# Building a binder for a Methylococcus prophage structural protein

The target is prophage MuMc02 structural protein P5 from Methylococcus; the sequence shown may be one domain of it.

Target: MSFQKPRGLRNNNPGNLVYSPRNAWEGQVGHDGRFARFEQMEDGVRALGVTLLNYQRKRQLHTVRQIITRWAPPNENDTATYIRRVAAALDVGADDRIILSDRKTLTLLVWAISTHENGAMACERWLKHEDVEAGVDRALR

Starting binder: MFKIKNLSKKDKKKLKEFKKLLKEFVKTKDDKILEKLYKISKEISGDSEDLMFFEFIFYLRNQ

Co-folded model of the target and the binder:
């Protein structure tokens, strides 16, 4: 029917990061009852990037399968489809080790997650390249 | 590595139509074309979003 801006992009939260009272992100201005809301899109991209980097830095998750299983567990998601899509997006096997501190790799992972969460045409319309790049660069500093 | 494997001749023809319609959608932003794109994706892969996802990501990777 009509094509509307999805919840994640309305929240400037392309990863649909869940709001937690214990975890106030830079640029977070509220929530929608479940998901965090950011003042600017690049703030939400940065928060997604930091979350993903911490999976590797703090939890020793090294592969697409490990990262996406933690990000989108199978009890609430079609995790197999998610893993397949993200692995293909990065042009790796699901069990290949990846390095998220590599700018190109983190950028593609952010795009893949955002696209799975929000839909490709929504991201094409409302997720700007400069916001993704700025948020990723901020996450990597 | 992702690849669409074992496509029938019917599905290969549908994929060519999908790519043509995608170019037209990008140019016109016509939601009727978007509806056709989702239908073809579902017919080929069982998921209305799969072809949309992969064609968009392919574009991003090749910039």

Everything below, structures and effects alike, is what a structure prediction model expects, not something measured, and real binding may differ.

## The edge of the interface

The first round pairs glutamate 49 to aspartate with glutamine 63 to lysine. Glu49, on the binder's third helix, only grazes the target's Arg85 and Gly119, while Gln63, in the tail, makes light contact with the target's His129. The binder carrying both swaps is predicted to grip the target just as tightly as the starting design, which stays the working design. Asp49 still grazes Arg85, Lys63 now rests against His129, and the binder's Asp31 picks up the target's Met1. The likely reason for so little change is that both positions sit at the margin, and aspartate keeps glutamate's charge.

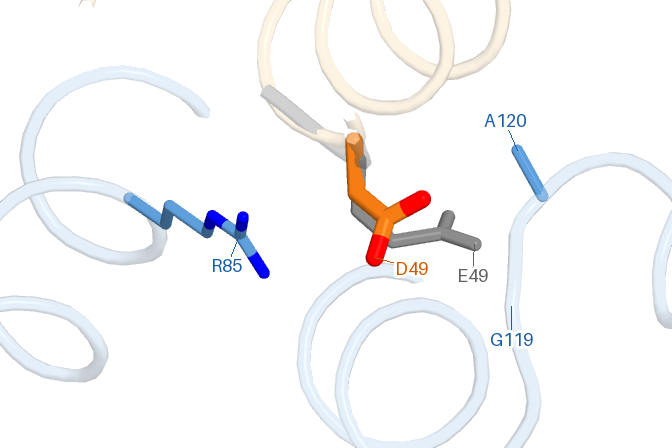
Close-up of glutamate 49 to aspartate, with the old side chain in gray, the new one in orange and the target's Arg85, Gly119 and Ala120 in blue. In every panel, a dashed line is a polar contact in that particular model; the discussion ignores those that don't recur across predictions.

## Helix 3 and the target's arginine pair

The next round turns to helix 3, with phenylalanine 56 to leucine and isoleucine 57 to leucine. Phe56 is buried among the target's Trp111, Thr115, Ala120, Cys123 and Glu124; its neighbor Ile57 lies against Ala89 and Trp111. The complex with both leucines is likely much looser than with the working design, so neither swap is kept. The model cannot settle on a docked arrangement, so there are no new contacts to read. Losing the aromatic ring at 56 may be part of the cause, but the round does not separate the two positions.

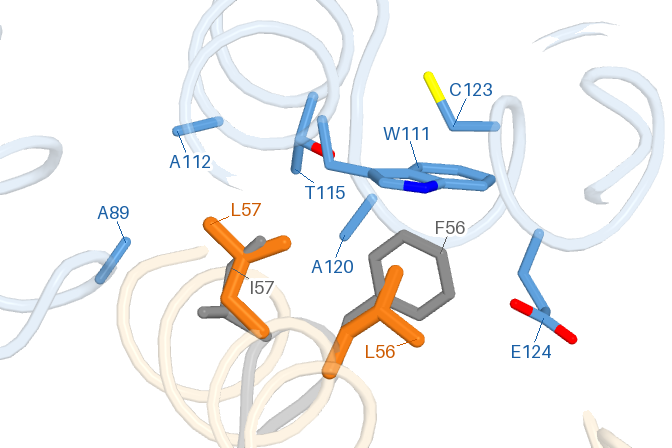
Close-up of phenylalanine 56 to leucine and isoleucine 57 to leucine, with the target's Ala89, Trp111, Ala112, Thr115, Ala120, Cys123 and Glu124.

This round combines glutamate 35 to arginine, on helix 2, with aspartate 50 to glutamate, on helix 3. Glu35 just brushes the target's Met1. Asp50 forms salt bridges with two neighboring target arginines, Arg84 and Arg85. For this pair, the predicted call is that binding improves, and the double swap becomes the working design. Arg35 now lies along Met1, and Glu50 holds both arginines as Asp50 did. A plausible reading is that the longer arginine covers more of Met1 while the charge pairing at 50 is preserved, though the two contributions cannot be told apart.

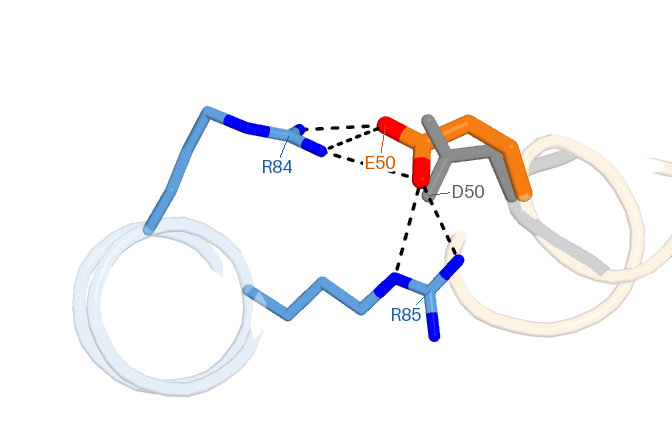
Close-up of aspartate 50 to glutamate, with the target's Arg84 and Arg85.

Two helix 3 positions change next: glutamate 50 to proline and phenylalanine 54 to histidine. Glu50 holds the arginine pair, and Phe54 rests on the target's Arg85 and Ala88. The binder with proline 50 and histidine 54 is predicted to grip the target far less tightly, and the working design stands. No reliable docked position emerges for either new residue. Proline has no charge to offer the arginines and fits poorly inside a helix, which probably contributes; what histidine adds to the loss is unclear.

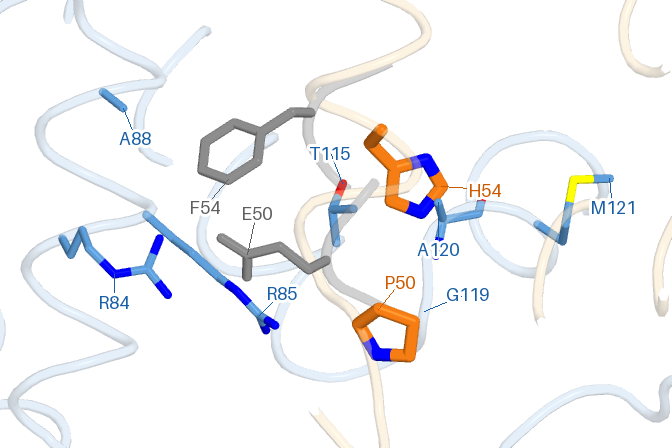
Close-up of phenylalanine 54 to histidine and glutamate 50 to proline, the variant laid onto the earlier design's pose, with the target's Arg84, Arg85, Ala88, Thr115, Gly119, Ala120 and Met121.

Now come phenylalanine 53 to proline and leucine 60 to glutamine. Phe53 fills a site lined by the target's Arg85, Ala89, Ala112, Thr115 and His116, and Leu60 sits against Trp111. The complex bearing this pair is likely much looser than with the working design, which is retained. The model again fails to place the binder with any assurance. Proline gives up the aromatic ring and glutamine swaps a greasy side chain for a polar one, so both may hurt.

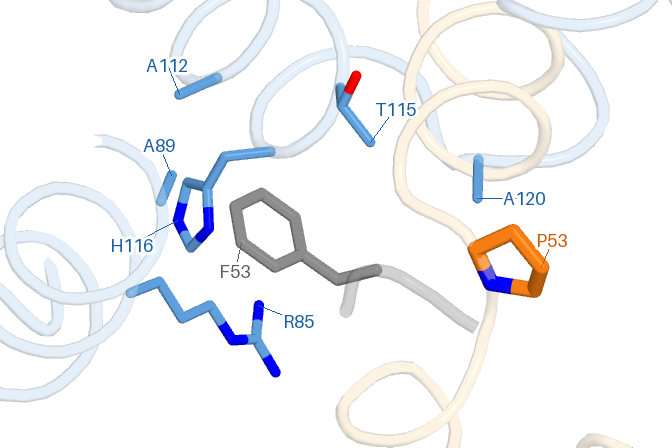
Close-up of phenylalanine 53 to proline, the variant laid onto the earlier design's pose, with the target's Arg85, Ala89, Ala112, Thr115, His116 and Ala120.

## The Phe56 pocket and the loop at position 29

Phenylalanine 56 to leucine returns, this time beside aspartate 31 to alanine. Asp31, on helix 2, lightly touches the target's Phe3 and Arg125; Phe56 still has its five neighbors. The predicted call on this pair is a large reduction in binding, and neither swap is carried forward. Here the contacts can be read. Leu56 keeps Thr115 and Ala120 but loses Trp111, Cys123 and Glu124, while Ala31 only skims Met1. Leucine's smaller, non-aromatic side chain probably leaves part of the pocket unfilled, although the change at 31 may share the blame.

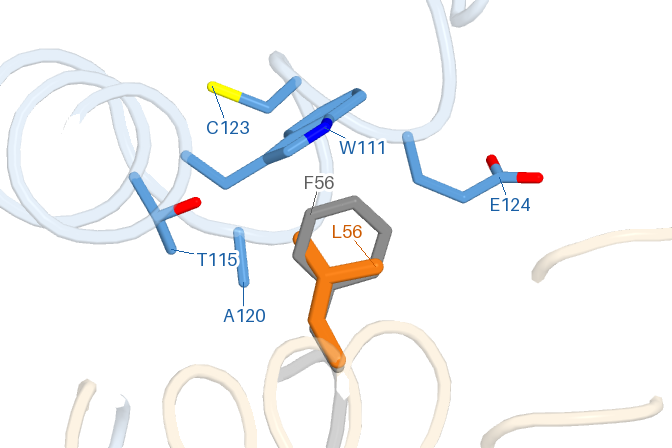
Close-up of phenylalanine 56 to leucine, with the target's Trp111, Thr115, Ala120, Cys123 and Glu124.

A triple swap follows: methionine 1 to tryptophan, isoleucine 4 to leucine and lysine 29 to threonine. In the working design Met1 and Ile4 have no steady contact with the target, and Lys29, in a loop, merely grazes Glu124. The binder with all three is predicted to grip the target more tightly, and it becomes the working design. Thr29 settles against the target's Phe3 and Arg125, Trp1 brushes Ala88, and Leu4 still touches nothing steadily. Around them, the binder's Leu22 gains Met121, Phe25 gains Phe3 and Asp31 gains Ser2, while Leu34 and Met52 let go of Met121. Removing a positive charge close to Arg125 may help, but the swaps were not tested apart.

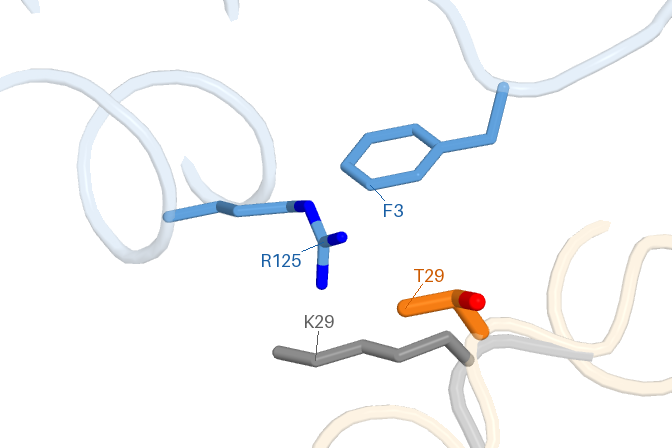
Close-up of lysine 29 to threonine, the old binder laid onto the new pose, with the target's Phe3 and Arg125.

Threonine 29 to serine, aspartate 31 to proline and phenylalanine 53 to leucine are made together. Thr29 touches Phe3 and Arg125. Asp31 rests on Ser2, and its side chain hydrogen-bonds to the backbone of the target's Phe3. Phe53 occupies its site between Arg85 and His116. With these three swaps the complex is likely much looser than before, and the working design does not change. None of the new residues can be placed with confidence. Proline cannot replace aspartate's side-chain hydrogen bond, and leucine lacks the ring at 53; either could matter.

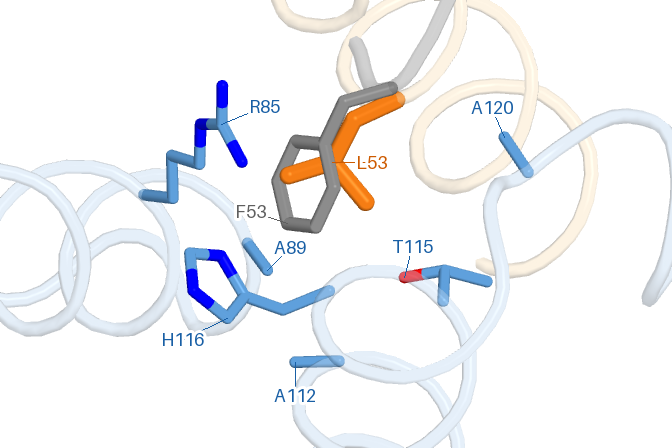
Close-up of phenylalanine 53 to leucine, with the target's Arg85, Ala89, Ala112, Thr115, His116 and Ala120.

## Helix 3 from Phe53 to Arg61

This round joins phenylalanine 25 to isoleucine, phenylalanine 53 to tryptophan and glutamine 63 to histidine. Phe25, on helix 1, lies against the target's Phe3 and Met121; Phe53 is in its usual site, and Gln63 just reaches His129. The predicted call is that the trio cuts binding sharply, so the working design is kept. The docking is too uncertain to describe new contacts. Tryptophan is aromatic but larger than phenylalanine, so it may not fit the space at 53, though the loss of the ring at 25 is an equally open explanation.

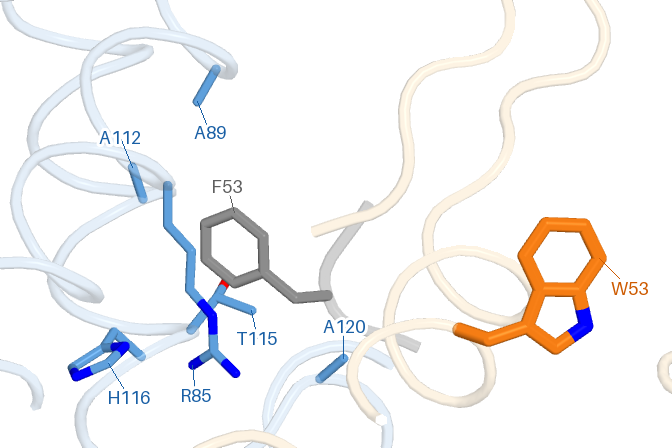
Close-up of phenylalanine 53 to tryptophan, the variant laid onto the earlier design's pose, with the target's Arg85, Ala89, Ala112, Thr115, His116 and Ala120.

Next are phenylalanine 53 to tyrosine, arginine 61 to isoleucine and glutamine 63 to tyrosine. Arg61 does several jobs: its side chain hydrogen-bonds to the backbone of the target's Ala88 and Ala89, forms a salt bridge with Asp91 and lies against Leu108. The binder with these swaps is predicted to hold the target far less tightly, and it is set aside. Again no trustworthy pose results. Isoleucine can neither pair with Asp91 nor make those hydrogen bonds, a likely cost, while tyrosine's added hydroxyl at 53 may also be unwelcome.

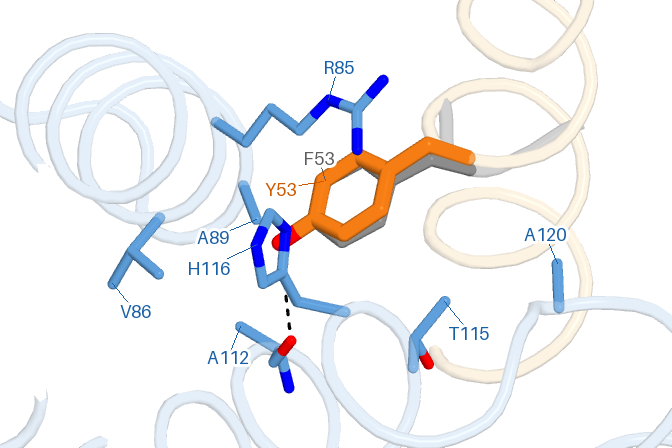
Close-up of phenylalanine 53 to tyrosine, with the target's Arg85, Val86, Ala89, Ala112, Thr115, His116 and Ala120.

Two phenylalanines now take charges: phenylalanine 54 to glutamate and phenylalanine 56 to lysine. Phe54 covers Arg85 and Ala88, and Phe56 fills its pocket by Trp111. The complex bearing both is likely much looser than with the working design, which carries on. Lys56 does find partners, with a salt bridge to the target's Glu124, a hydrogen bond to His129 and contact with Trp111. Glu54, however, touches nothing steadily, the whole binder shifts, and Leu22 and Phe25 lose their contacts with Met121 and, for Phe25, Phe3. The new polar links apparently do not repay the lost greasy contact.

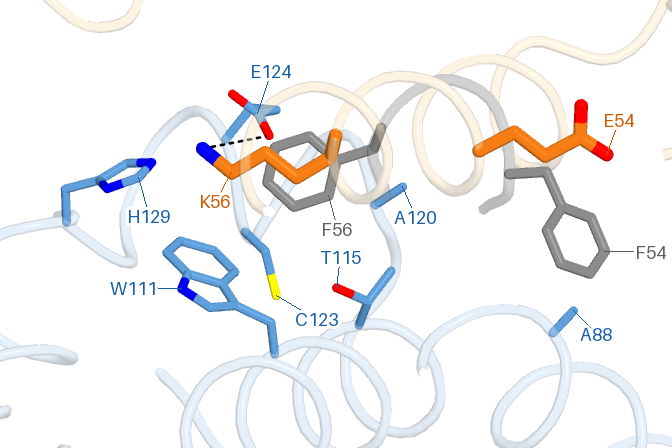
Close-up of phenylalanine 56 to lysine and phenylalanine 54 to glutamate, with the target's Ala88, Trp111, Thr115, Ala120, Cys123, Glu124 and His129.

The same stretch then takes phenylalanine 54 to methionine, phenylalanine 56 to tyrosine and arginine 61 to methionine. The old residues cover Arg85 and Ala88, the Trp111 pocket, and the Ala88 to Asp91 edge with Leu108, respectively. For this set, the predicted call is a large loss of binding, and the working design is unchanged. The model offers no firm placement. Methionine at 61 has no charge for Asp91, which is one probable cost; tyrosine at 56 keeps a ring but adds a polar group, and its share cannot be isolated.

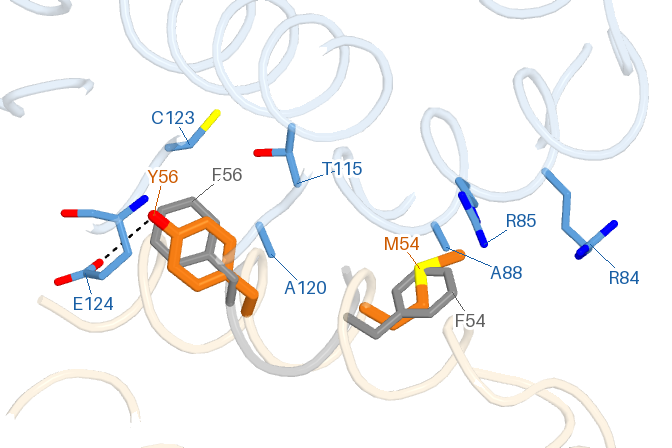
Close-up of phenylalanine 56 to tyrosine and phenylalanine 54 to methionine, with the target's Arg84, Arg85, Ala88, Thr115, Ala120, Cys123 and Glu124.

Another triple covers phenylalanine 54 to aspartate, phenylalanine 56 to histidine and leucine 60 to valine. Leu60 still leans on Trp111, and the two phenylalanines keep the contacts already described. The binder with this trio is predicted to grip the target far less tightly, so nothing is carried forward. Its pose is unresolved. Two greasy rings give way to more polar side chains, which probably suits this largely nonpolar surface badly; the effect of the shorter valine is hidden beneath that.

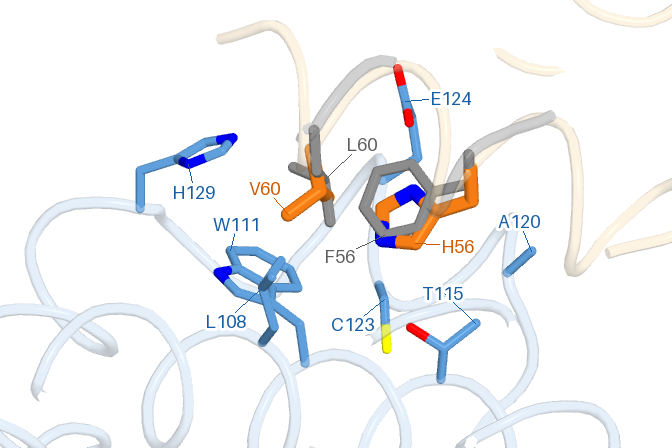
Close-up of phenylalanine 56 to histidine and leucine 60 to valine, with the target's Leu108, Trp111, Thr115, Ala120, Cys123, Glu124 and His129.

## Helices 1 and 2 against the target's first residues

Leucine 22 to methionine, on helix 1, is joined by aspartate 31 to glutamate, on helix 2. Leu22 rests on the target's Met121; Asp31 touches Ser2 and hydrogen-bonds through its side chain to the backbone of Phe3. The complex bearing both swaps is likely tighter than with the working design, and it takes over that role. Met22 still meets Met121, and Glu31 repeats both of Asp31's interactions. The listed contacts therefore do not explain the gain; they show only that both replacements preserve the chemistry already there.

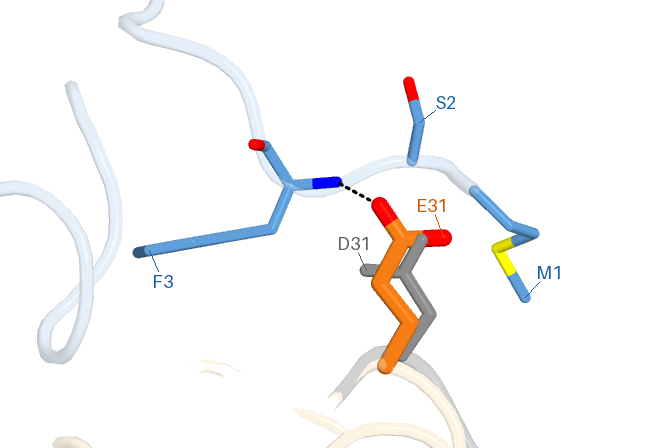
Close-up of aspartate 31 to glutamate, with the target's Met1, Ser2 and Phe3.

Three separated positions change next: methionine 22 to arginine, aspartate 47 to tyrosine and isoleucine 57 to tryptophan. Met22 sits on Met121, Asp47 forms a salt bridge with Arg85 from its loop, and Ile57 lies against Ala89 and Trp111. The predicted call is that these swaps together greatly reduce binding, and the working design remains. No dependable contacts can be listed. Tyrosine cannot supply aspartate's negative charge to Arg85, and tryptophan may be too bulky at 57, but the round leaves their weights unknown.

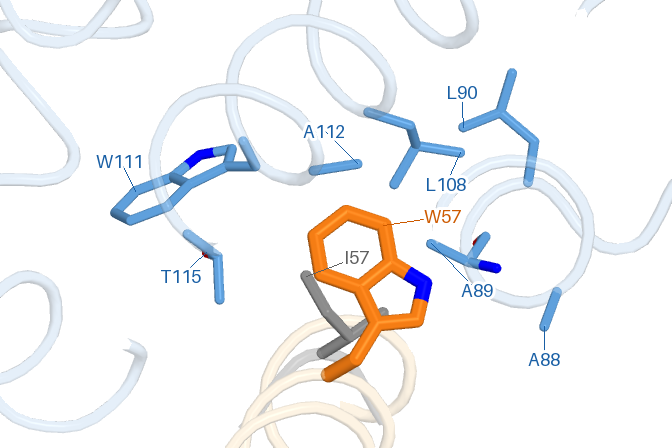
Close-up of isoleucine 57 to tryptophan, with the target's Ala88, Ala89, Leu90, Leu108, Trp111, Ala112 and Thr115.

This round groups threonine 29 to serine, glutamate 31 to arginine and arginine 61 to lysine. Thr29 touches Phe3 and Arg125, Glu31 holds Ser2 and the backbone of Phe3, and Arg61 serves the Ala88 to Asp91 edge and Leu108. The binder with all three is predicted to grip the target less tightly, a plain rather than drastic loss, and it is not adopted. Ser29 hydrogen-bonds to Arg125, but Arg31 only grazes Met1 and Ser2. Lys61 keeps Leu108 and the hydrogen bond to the backbone of Ala89, yet loses Ala88 and the salt bridge with Asp91; Ile57 also slips off Trp111. Lysine evidently stands in for arginine only in part.

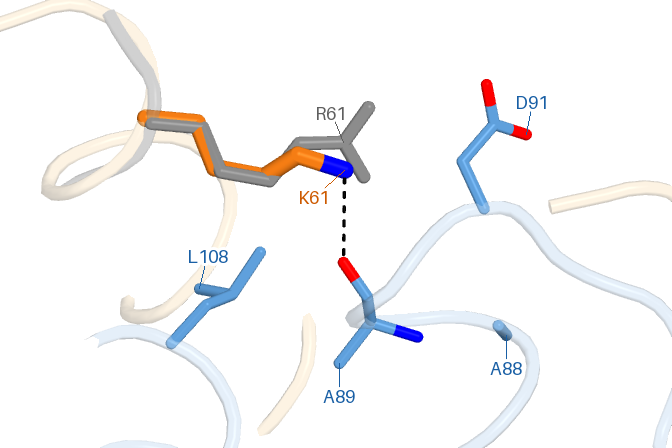
Close-up of arginine 61 to lysine, with the target's Ala88, Ala89, Asp91 and Leu108.

## Phe53, Phe56 and Leu60 once more

Leucine 4 to histidine accompanies phenylalanine 53 to isoleucine. Leu4 has no steady contact with the target, whereas Phe53 touches Arg85, Ala89, Ala112, Thr115 and His116. The complex with both is likely looser than with the working design, again plainly but not drastically, and the working design stays. Ile53 keeps only Arg85 and Thr115, and His4 touches nothing steadily. Glu50 loses its salt bridge with Arg85, and Phe54 loses both its contacts. There are gains too: Trp1's backbone hydrogen-bonds to Asp91, Leu34 meets Met121 and Asp47 pairs with Arg84. The smaller, ringless isoleucine probably fills the site less well.

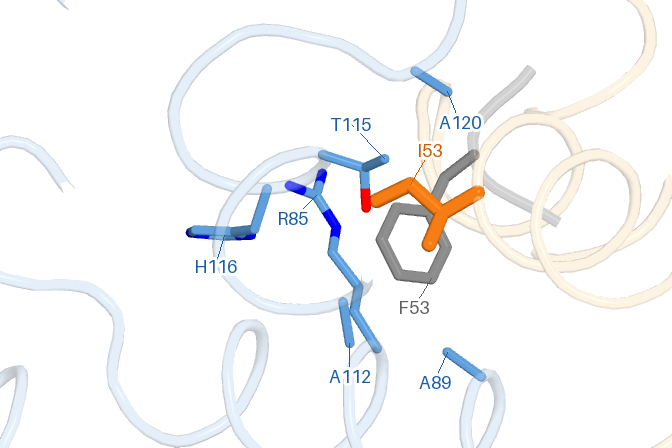
Close-up of phenylalanine 53 to isoleucine, with the target's Arg85, Ala89, Ala112, Thr115, His116 and Ala120.

Asparagine then enters twice, as leucine 34 to asparagine on helix 2 and phenylalanine 56 to asparagine on helix 3. Leu34 lies on the target's Phe3, and Phe56 fills the Trp111 pocket. On this pair, the predicted call is a large reduction in binding, and both swaps are dropped. The model reaches no settled pose. Asparagine is small and polar where both old residues are greasy, a likely mismatch at either site.

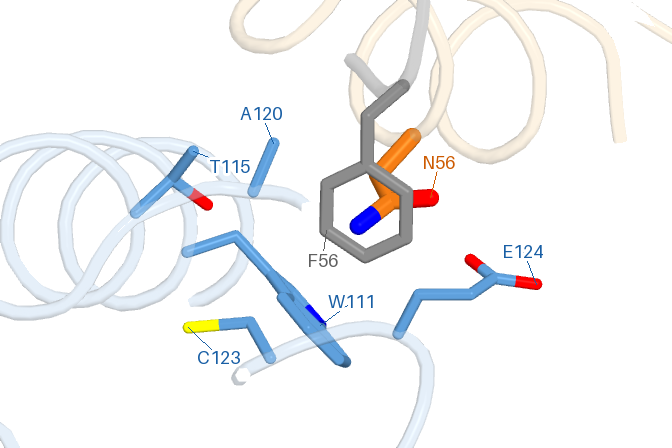
Close-up of phenylalanine 56 to asparagine, with the target's Trp111, Thr115, Ala120, Cys123 and Glu124.

Glutamate 49 to lysine is paired with leucine 60 to tyrosine. Glu49 grazes Arg85 and Gly119, and Leu60 rests on Trp111. The binder carrying both is predicted to hold the target far less tightly, so the working design is left as it was. Lys49 still skims Arg85, now with like charges facing each other. Tyr60 leaves Trp111 and only brushes His129, and Arg61 loses its salt bridge with Asp91. The larger, more polar tyrosine seems a poor substitute for leucine, though lysine 49 may add to the harm.

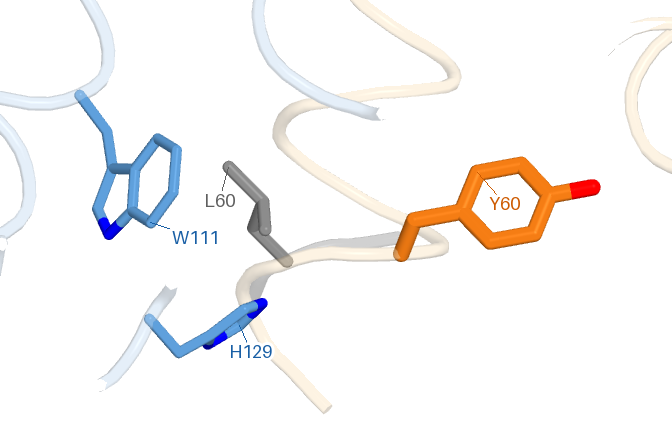
Close-up of leucine 60 to tyrosine, with the target's Trp111 and His129.

## The finished binder

The best design is the one that emerged from the round with methionine 22 and glutamate 31. It also carries tryptophan 1, leucine 4, threonine 29, arginine 35 and glutamate 50, and it is predicted to bind far more tightly than the starting design.

Final binder: WFKLKNLSKKDKKKLKEFKKLMKEFVKTTDEKILRKLYKISKEISGDSEELMFFEFIFYLRNQ

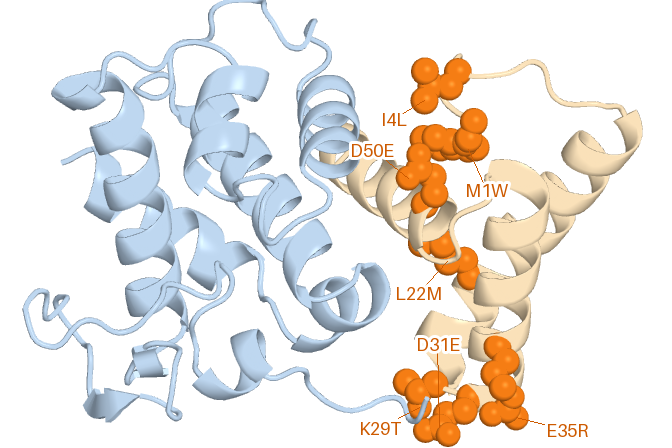
The whole final complex, with the target in pale blue, the binder in pale orange and the side chains that differ from the start as orange spheres.

## What this target wants from a binder

The predictions favor a greasy, aromatic helix 3 framed by charges. Phe53, Phe54 and Phe56 carry its center, and every replacement tried there came out worse, whether smaller, larger, polar or charged. Each came with a partner swap, so the evidence is strong as a pattern but not proof for any one substitution. Ile57 and Leu60, both against Trp111, appear to want medium-sized nonpolar side chains, with the same caution.

Around that center, charge matters. An acid at 50 suits the target's Arg84 and Arg85, and Asp47 adds to the hold on Arg85. At 61, arginine looks best: it reaches Asp91, Leu108 and the backbone of Ala88 and Ala89, and lysine recovers only some of this.

Toward the target's first residues and Met121, the predictions favor nonpolar side chains at 22, 25 and 34, threonine at 29, and an acid at 31, whose side chain reaches the backbone of Phe3. Arginine at 35 came in with a better design, as did glutamate at 50, so its own value is unproven. Position 49 tolerated aspartate, and position 63 lysine, with little effect.

What to avoid, on this evidence, is proline within the contacting helices, polar or charged groups in the phenylalanine sites, and loss of the charges that face Arg84, Arg85 and Asp91. A new salt bridge, like the one lysine 56 makes, is not expected to make up for an emptied greasy pocket.